A nanobody against Halobacterium salinarum translation initiation factor 1A 1

The starting design was a 124-residue nanobody that rested its CDR1 and CDR3 loops on an acidic, loop-rich surface of translation initiation factor 1A 1 from Halobacterium salinarum. All structures and outcomes here were computed rather than measured.

Target sequence: MSDDGGGRKNLRMPEDDEVFAEVTDMLGANRVQVRCADGEERTARIPGRMQKRIWIREDDIVLVEPWDWQDDKADVTWRYEKSDADQLREEGHIE

Starting nanobody: QVQLQESGGGLVQAGGSLRLSCTTSGRTDFLKFLSWFRQAPGEEREFVGAISWSGGTTYYADSVKGRFTISRDNAKNTFYLQMNSLKTEDTAVYYCAASAIKRYMTRAGKIKYWGQGTQVTVSS

The predicted pose of the binder on its target:
Amino acid sequence: MSDDGGGRKNLRMPEDDEVFAEVTDMLGANRVQVRCADGEERTARIPGRMQKRIWIREDDIVLVEPWDWQDDKADVTWRYEKSDADQLREEGHIE
Amino acid sequence: QVQLQESGGGLVQAGGSLRLSCTTSGRTDFLKFLSWFRQAPGEEREFVGAISWSGGTTYYADSVKGRFTISRDNAKNTFYLQMNSLKTEDTAVYYCAASAIKRYMTRAGKIKYWGQGTQVTVSS
């Protein structure tokens, strides 16, 4: 069998309107500040469905979808586990 | 540190053809769409067409459908705009632009990464 150090996962990749982002600050009221791969900084909302299941913390890697009418705002659509974020970095998808 | 550079512009007679190139360099791993825009004097930048970075799906403005084709060189960081059946109305500075978000690919005001432009002049 594969050993624990050799296993690789098929990680969720951004959909067309999603971008990778790093959480840089916790803002309260279910919002975070994120630094996005496209060079933008945004305030991202954590949707209610995710609020119940997922704790998002500073330095987490997430996917965000910017709002159509307000480019400096976004929704969080996915949160990567730390090991998965490490794999993304190793594969060159994020810094 | 995304860099885009257009080339291939020039003077061509109506009915003729011209191929533009857009060479990409720098950190491009987050980009998803390469767009072509054009700007005639005194006008705003107008969407011409786009191609997805992966998959090669193309999109065209109605004014150029059937006449223009966008493609990519798999071996190089180069995208092409093949322009056939050129009309004097196609005279403009042509720009390549890049975006990470699909719905921005047609919206010049939302796009951060642009080339410097190349002039296309179609004479009658």

Numbering runs sequentially along each chain, without an antibody scheme. In CDR1, Phe30 lay against target Ala37 and Asp38, and Lys32 hydrogen-bonded to the target backbone. In CDR3, Ile101 packed against target Asp17 and Pro66, while binder Lys102, Arg103 and Arg107 formed salt bridges. Binder Tyr104, Lys112 and Tyr113 added hydrogen bonds. Each trial modified the incumbent, the best design so far, and only improvements were kept.

With K112Y, the binder was predicted to bind less tightly. Lys112 had hydrogen-bonded to the backbone of target Gly39. A rigid ring may fit poorly where flexible lysine could reach, but the variant's placement was too uncertain to tell.

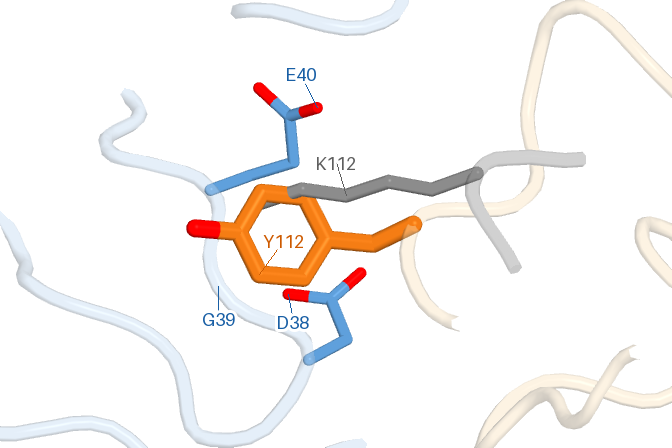
K112Y near target Asp38, Gly39 and Glu40, with the old side chain gray, the new one orange and target residues blue. Here and below, any dashes link polar atoms that lie close in one sampled model; only those that persist from model to model count as bonds in the text.

D29R yielded a binder expected to grip about as firmly as the incumbent. In CDR1, Asp29 had only grazed target Gly92 and His93. Arginine lay against target Gly92 and bonded to the Glu91 backbone, while binder Lys32 gained contact with target Pro14. Extra contacts alone were evidently not enough.

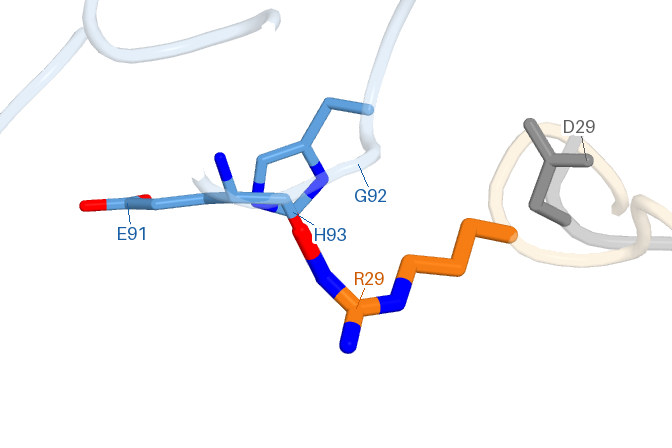
D29R beside target Glu91, Gly92 and His93.

The I101R and K110R variant showed a large loss in predicted affinity. Ile101 had packed against target Asp17 and Pro66, whereas Lys110 had merely brushed target Asp68 and Asp71. No reliable binding arrangement emerged. Disrupted isoleucine packing was a plausible cause, though this trial could not separate the substitutions.

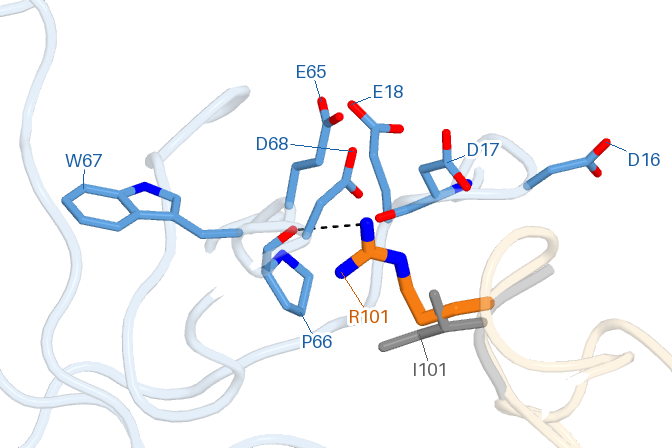
I101R among target Asp16 to Glu18 and Glu65 to Asp68.

Against the incumbent, D29P with K112G roughly tied on computed affinity. Proline contacted target His93, glycine gave up the bond to target Gly39, and binder Tyr113 lost its bond to the backbone of target Asp38. Either those bonds were dispensable or the proline compensated.

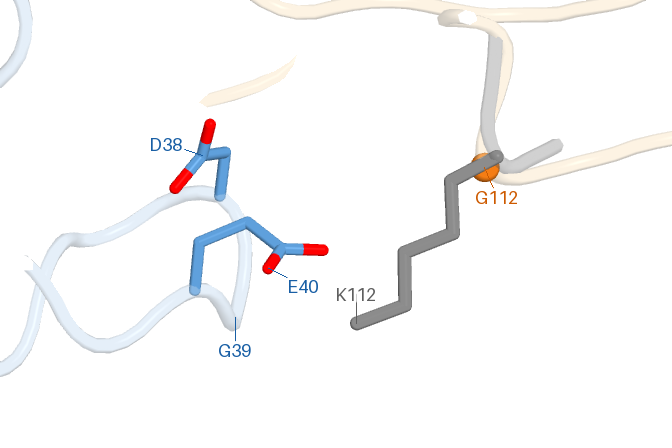
K112G beside target Asp38, Gly39 and Glu40.

With K110R alone, the modelled binder held about as tightly as the incumbent. Arginine turned a glancing contact into packing and a salt bridge with target Asp71, to no clear benefit. Its harmlessness here pointed to I101R as the cause of the earlier large loss.

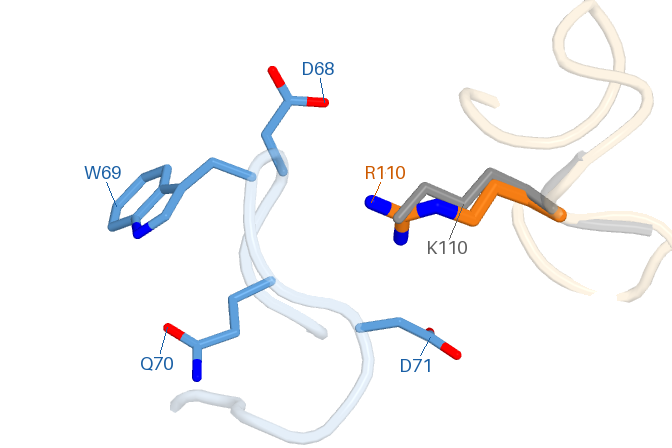
K110R near target Asp68 to Asp71.

K32M produced a binder predicted to grip less firmly. Lys32 had donated hydrogen bonds to the backbone of target Glu15 and Glu18. Methionine has similar reach but no side-chain donor, which may explain why the variant could not be placed with confidence.

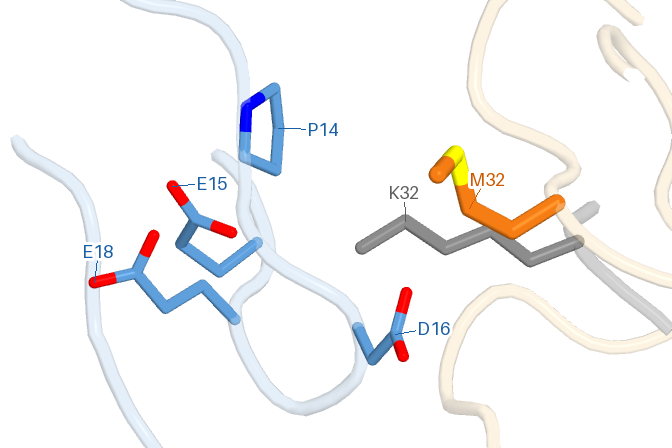
K32M near target Pro14, Glu15, Asp16 and Glu18.

Variant A100D suffered a large loss in computed affinity. Ala100, in CDR3, had sat just within reach of target Asp16, Glu18 and Asp38. A carboxylate among these acids probably caused repulsion, although there was no dependable structure to inspect.

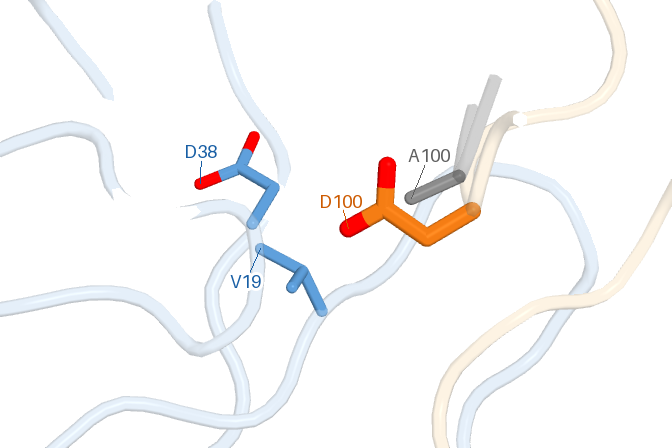
A100D near target Val19 and Asp38.

Against the incumbent, D29S with A108P won on predicted affinity, and both substitutions were carried forward. Serine gave up the aspartate's faint contact with target Gly92 and His93, and binder position 108 had no stable contact before or after. Removing negative charge near an acidic target may have helped, as may stiffening CDR3 with proline, but neither effect was isolated.

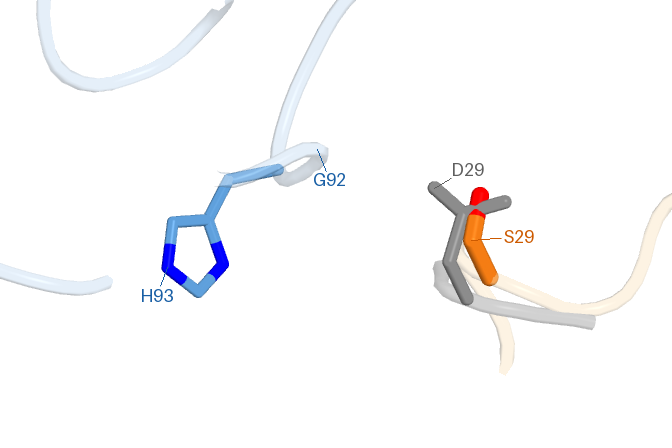
D29S near target Gly92 and His93.

With F30Y, the binder was expected to bind less tightly than the new incumbent. Both rings lay against target Ala37 and Asp38, and binder Lys32 even gained packing against target Asp16. The contacts did not explain the loss, though the added hydroxyl may have been awkward to accommodate.

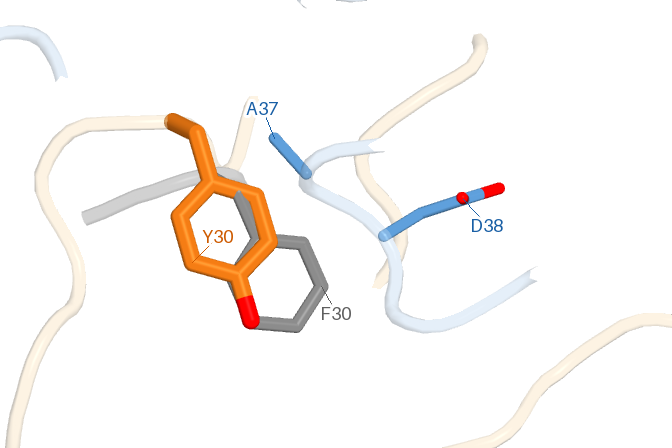
F30Y beside target Ala37 and Asp38.

K32Y with I101P yielded a far weaker predicted grip and no trustworthy placement. Lys32 had bonded to the backbone of target Glu15 and Glu18, and Ile101 had nestled against target Asp17, Val19 and Pro66. Tyrosine removes the positive charge, and proline constrains the loop and offers less side chain for packing, so either could have done the damage.

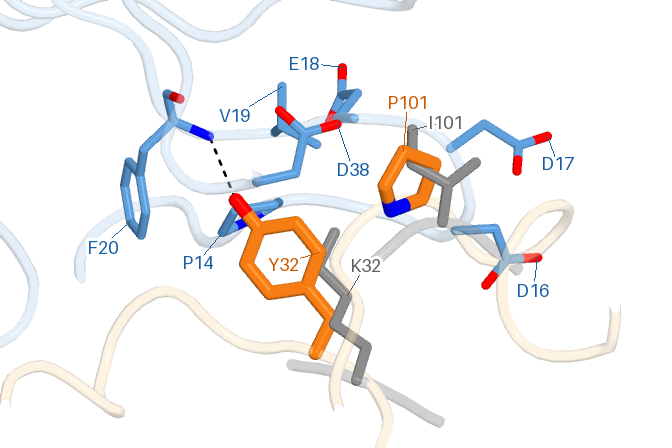
I101P and K32Y near target Pro14, Asp16 to Phe20 and Asp38.

The K102E and R107K variant registered a loss in modelled affinity. Glu102 kept the main-chain bonds to target Asp16 and Asp17, but replaced the salt bridge to Asp16 with a like charge close by. Lys107 failed to keep arginine's bridge to target Asp68. Both changes plausibly weakened the electrostatic match.

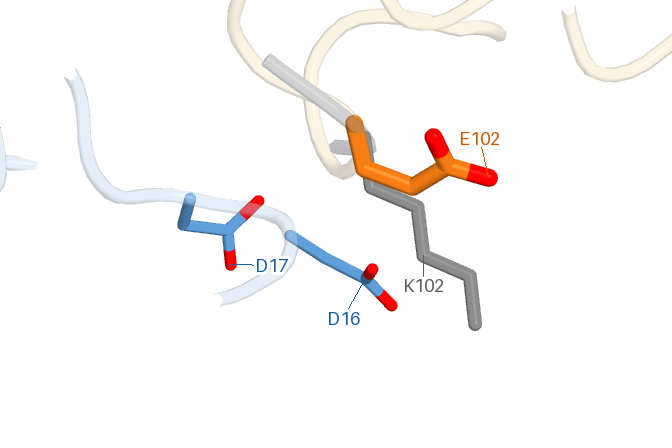
K102E beside target Asp16 and Asp17.

Against the incumbent, I101N lost heavily on predicted affinity. Asparagine is near isoleucine in size but polar, and the complex no longer settled into a credible arrangement. This single substitution suggested that nonpolar packing against target Val19 and Pro66, beside Asp17, mattered greatly even on so charged a surface.

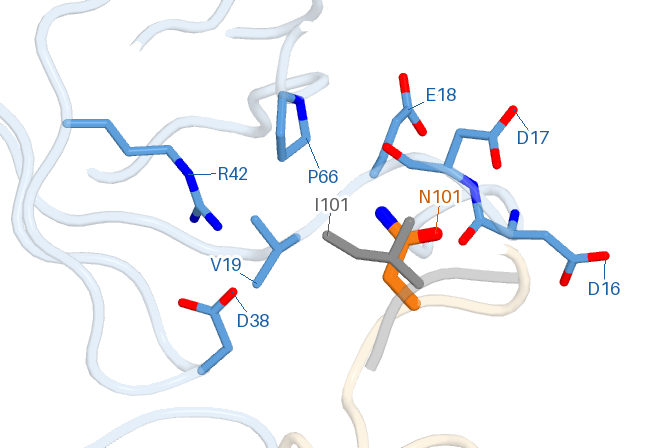
I101N among target Asp16 to Val19, Asp38, Arg42 and Pro66.

With R103S and K110H, the binder was predicted to bind about as tightly. Arg103 had formed salt bridges with target Asp17, Glu65 and Asp68 and bonded to the Pro66 backbone. Serine bonded only to target Asp17, through both main chain and side chain, while His110 gained packing against target Asp71. Histidine may have compensated, or the bridges were worth less than they looked, since charges must shed water to pair.

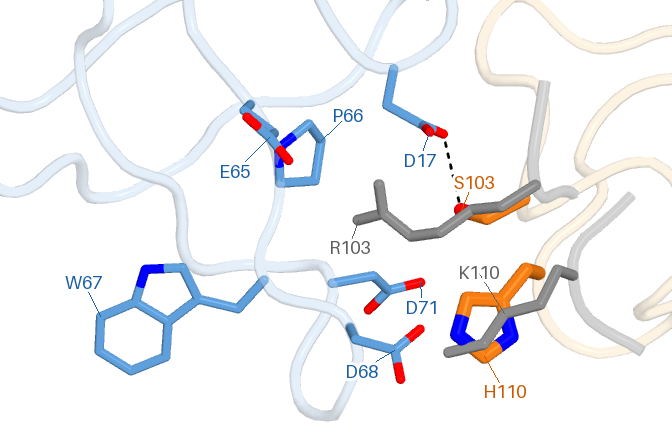
R103S and K110H near target Asp17, Glu65 to Asp68 and Asp71.

W53F with S99A gave a binder computed to grip more firmly, and it became the incumbent. Neither position 53 in CDR2 nor position 99 in CDR3 touched the target consistently, before or after. An effect on loop shape was possible, but the contacts offered no explanation and no way to divide the credit.

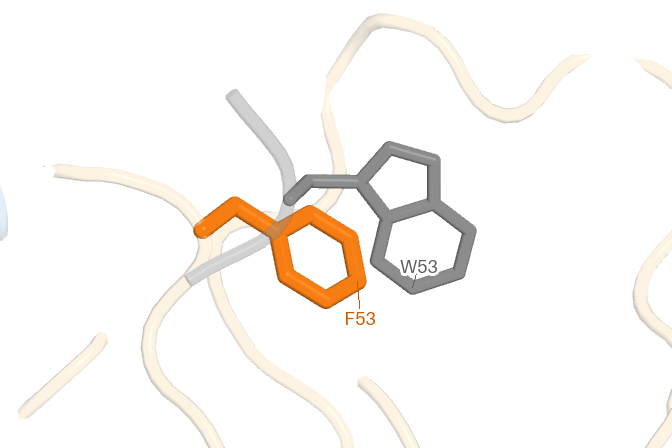
W53F, with no target residue close enough to be drawn.

Variant M105I brought a gain in predicted affinity and was kept. Neither side chain made lasting contact with the target, but the surroundings shifted. Binder Lys32 bonded to the backbone of target Asp16, binder Phe33 packed against that residue, and binder Lys110 formed a salt bridge with target Asp71 as binder Tyr104 let go of it. The branched isoleucine may have favored a better-fitting CDR3 conformation.

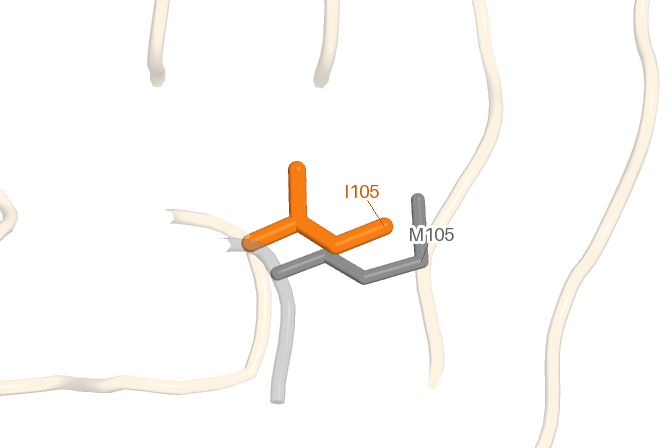
M105I, with no target residue near enough to show.

Against this incumbent, L34M roughly tied on modelled affinity and was not retained. One hydrophobic CDR1 side chain replaced another, and neither engaged the target steadily.

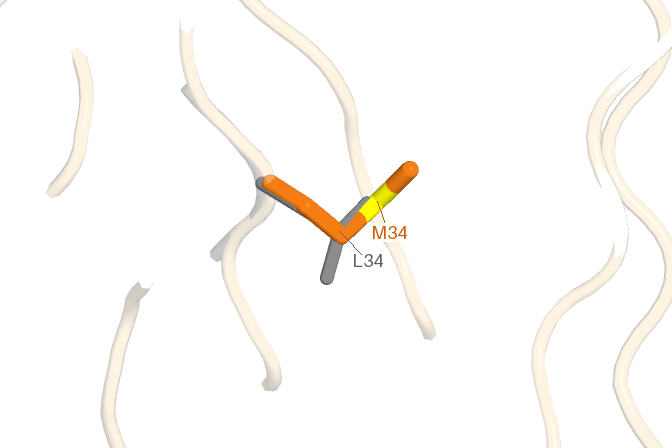
L34M, with no target residue within drawing range.

With K32R and A100V, the binder was predicted to hold less tightly. Arginine kept the backbone bonds to target Glu15 and Glu18 but missed Asp16, while valine pressed against target Asp38. Binder Tyr113 lost its bond to that residue, and target Asp71 traded its bridge with binder Lys110 for a hydrogen bond with Tyr104. Either larger side chain might have nudged the loops out of position.

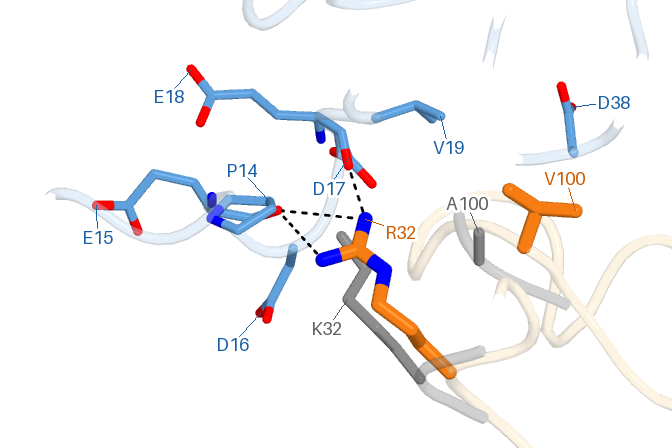
K32R and A100V near target Pro14 to Val19 and Asp38.

K32H with K112A yielded a binder expected to grip far less firmly. Histidine rested against target Pro14 without any of lysine's backbone bonds. Alanine lost the bond to target Gly39 and a salt bridge that Lys112 had by then formed with target Glu40. Binder Lys102 also lost its bridge to target Asp16, and binder Tyr113 its bond to target Asp38, although binder Tyr104 regained its bond to target Asp71. The earlier tolerance of K112G, albeit alongside D29P, made histidine the likelier culprit.

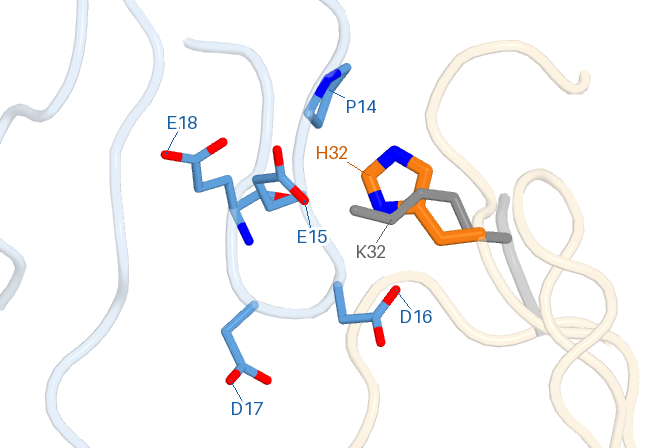
K32H beside target Pro14 to Glu18.

Variant S29L showed a loss in computed affinity. In the incumbent, Ser29 had come to hydrogen-bond with the backbone of target Gly92. Leucine could only lean against it, apparently a poor exchange even with new packing between binder Tyr104 and target Asp71.

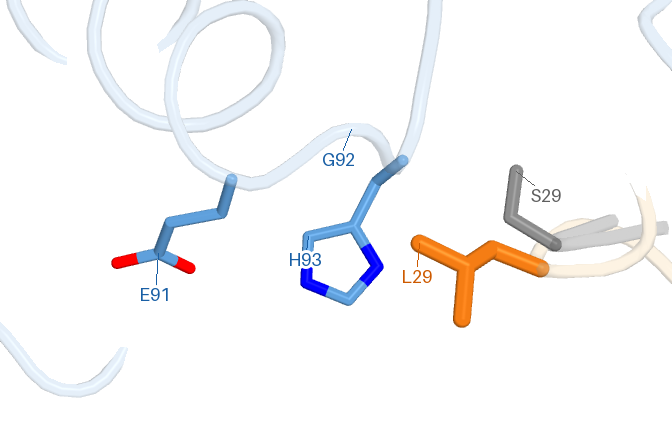
S29L near target Glu91, Gly92 and His93.

The best design overall carried D29S, W53F, S99A, M105I and A108P. Its predicted binding was far better than that of the starting design, and its interface was modelled with moderate confidence.

Final nanobody: QVQLQESGGGLVQAGGSLRLSCTTSGRTSFLKFLSWFRQAPGEEREFVGAISFSGGTTYYADSVKGRFTISRDNAKNTFYLQMNSLKTEDTAVYYCAAAAIKRYITRPGKIKYWGQGTQVTVSS

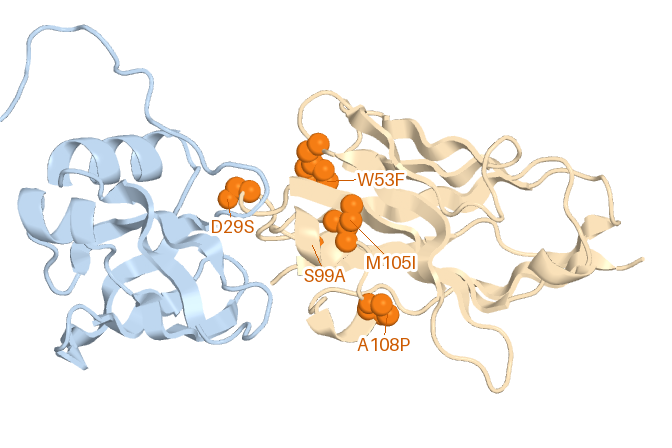
The final complex, with the target pale blue, the binder pale orange and side chains that differ from the start as orange spheres.

The predictions favored a binder that met this acidic surface with well-placed hydrogen-bond donors and positive charges around a small nonpolar contact. The clearest preferences were isoleucine at binder position 101, against target Asp17 and Pro66, and lysine at 32, reaching the backbone of target Glu15, Asp16 and Glu18. They also favored phenylalanine at 30, a small neutral residue at 100, and serine over leucine at 29. Binder Lys102 and Arg107, tested only together, were best left paired with target Asp16 and Asp68, whereas binder positions 103 and 110 tolerated change.

The models disfavored new acids near target Asp16, polar residues or proline at binder position 101, replacement of Lys32, and tyrosine at 30 or 112. Their gains came from positions with little or no direct contact, so they favored preserving the central side chains while adjusting the loops that present them, as with Ile105 and the pairs Ser29 with Pro108 and Phe53 with Ala99.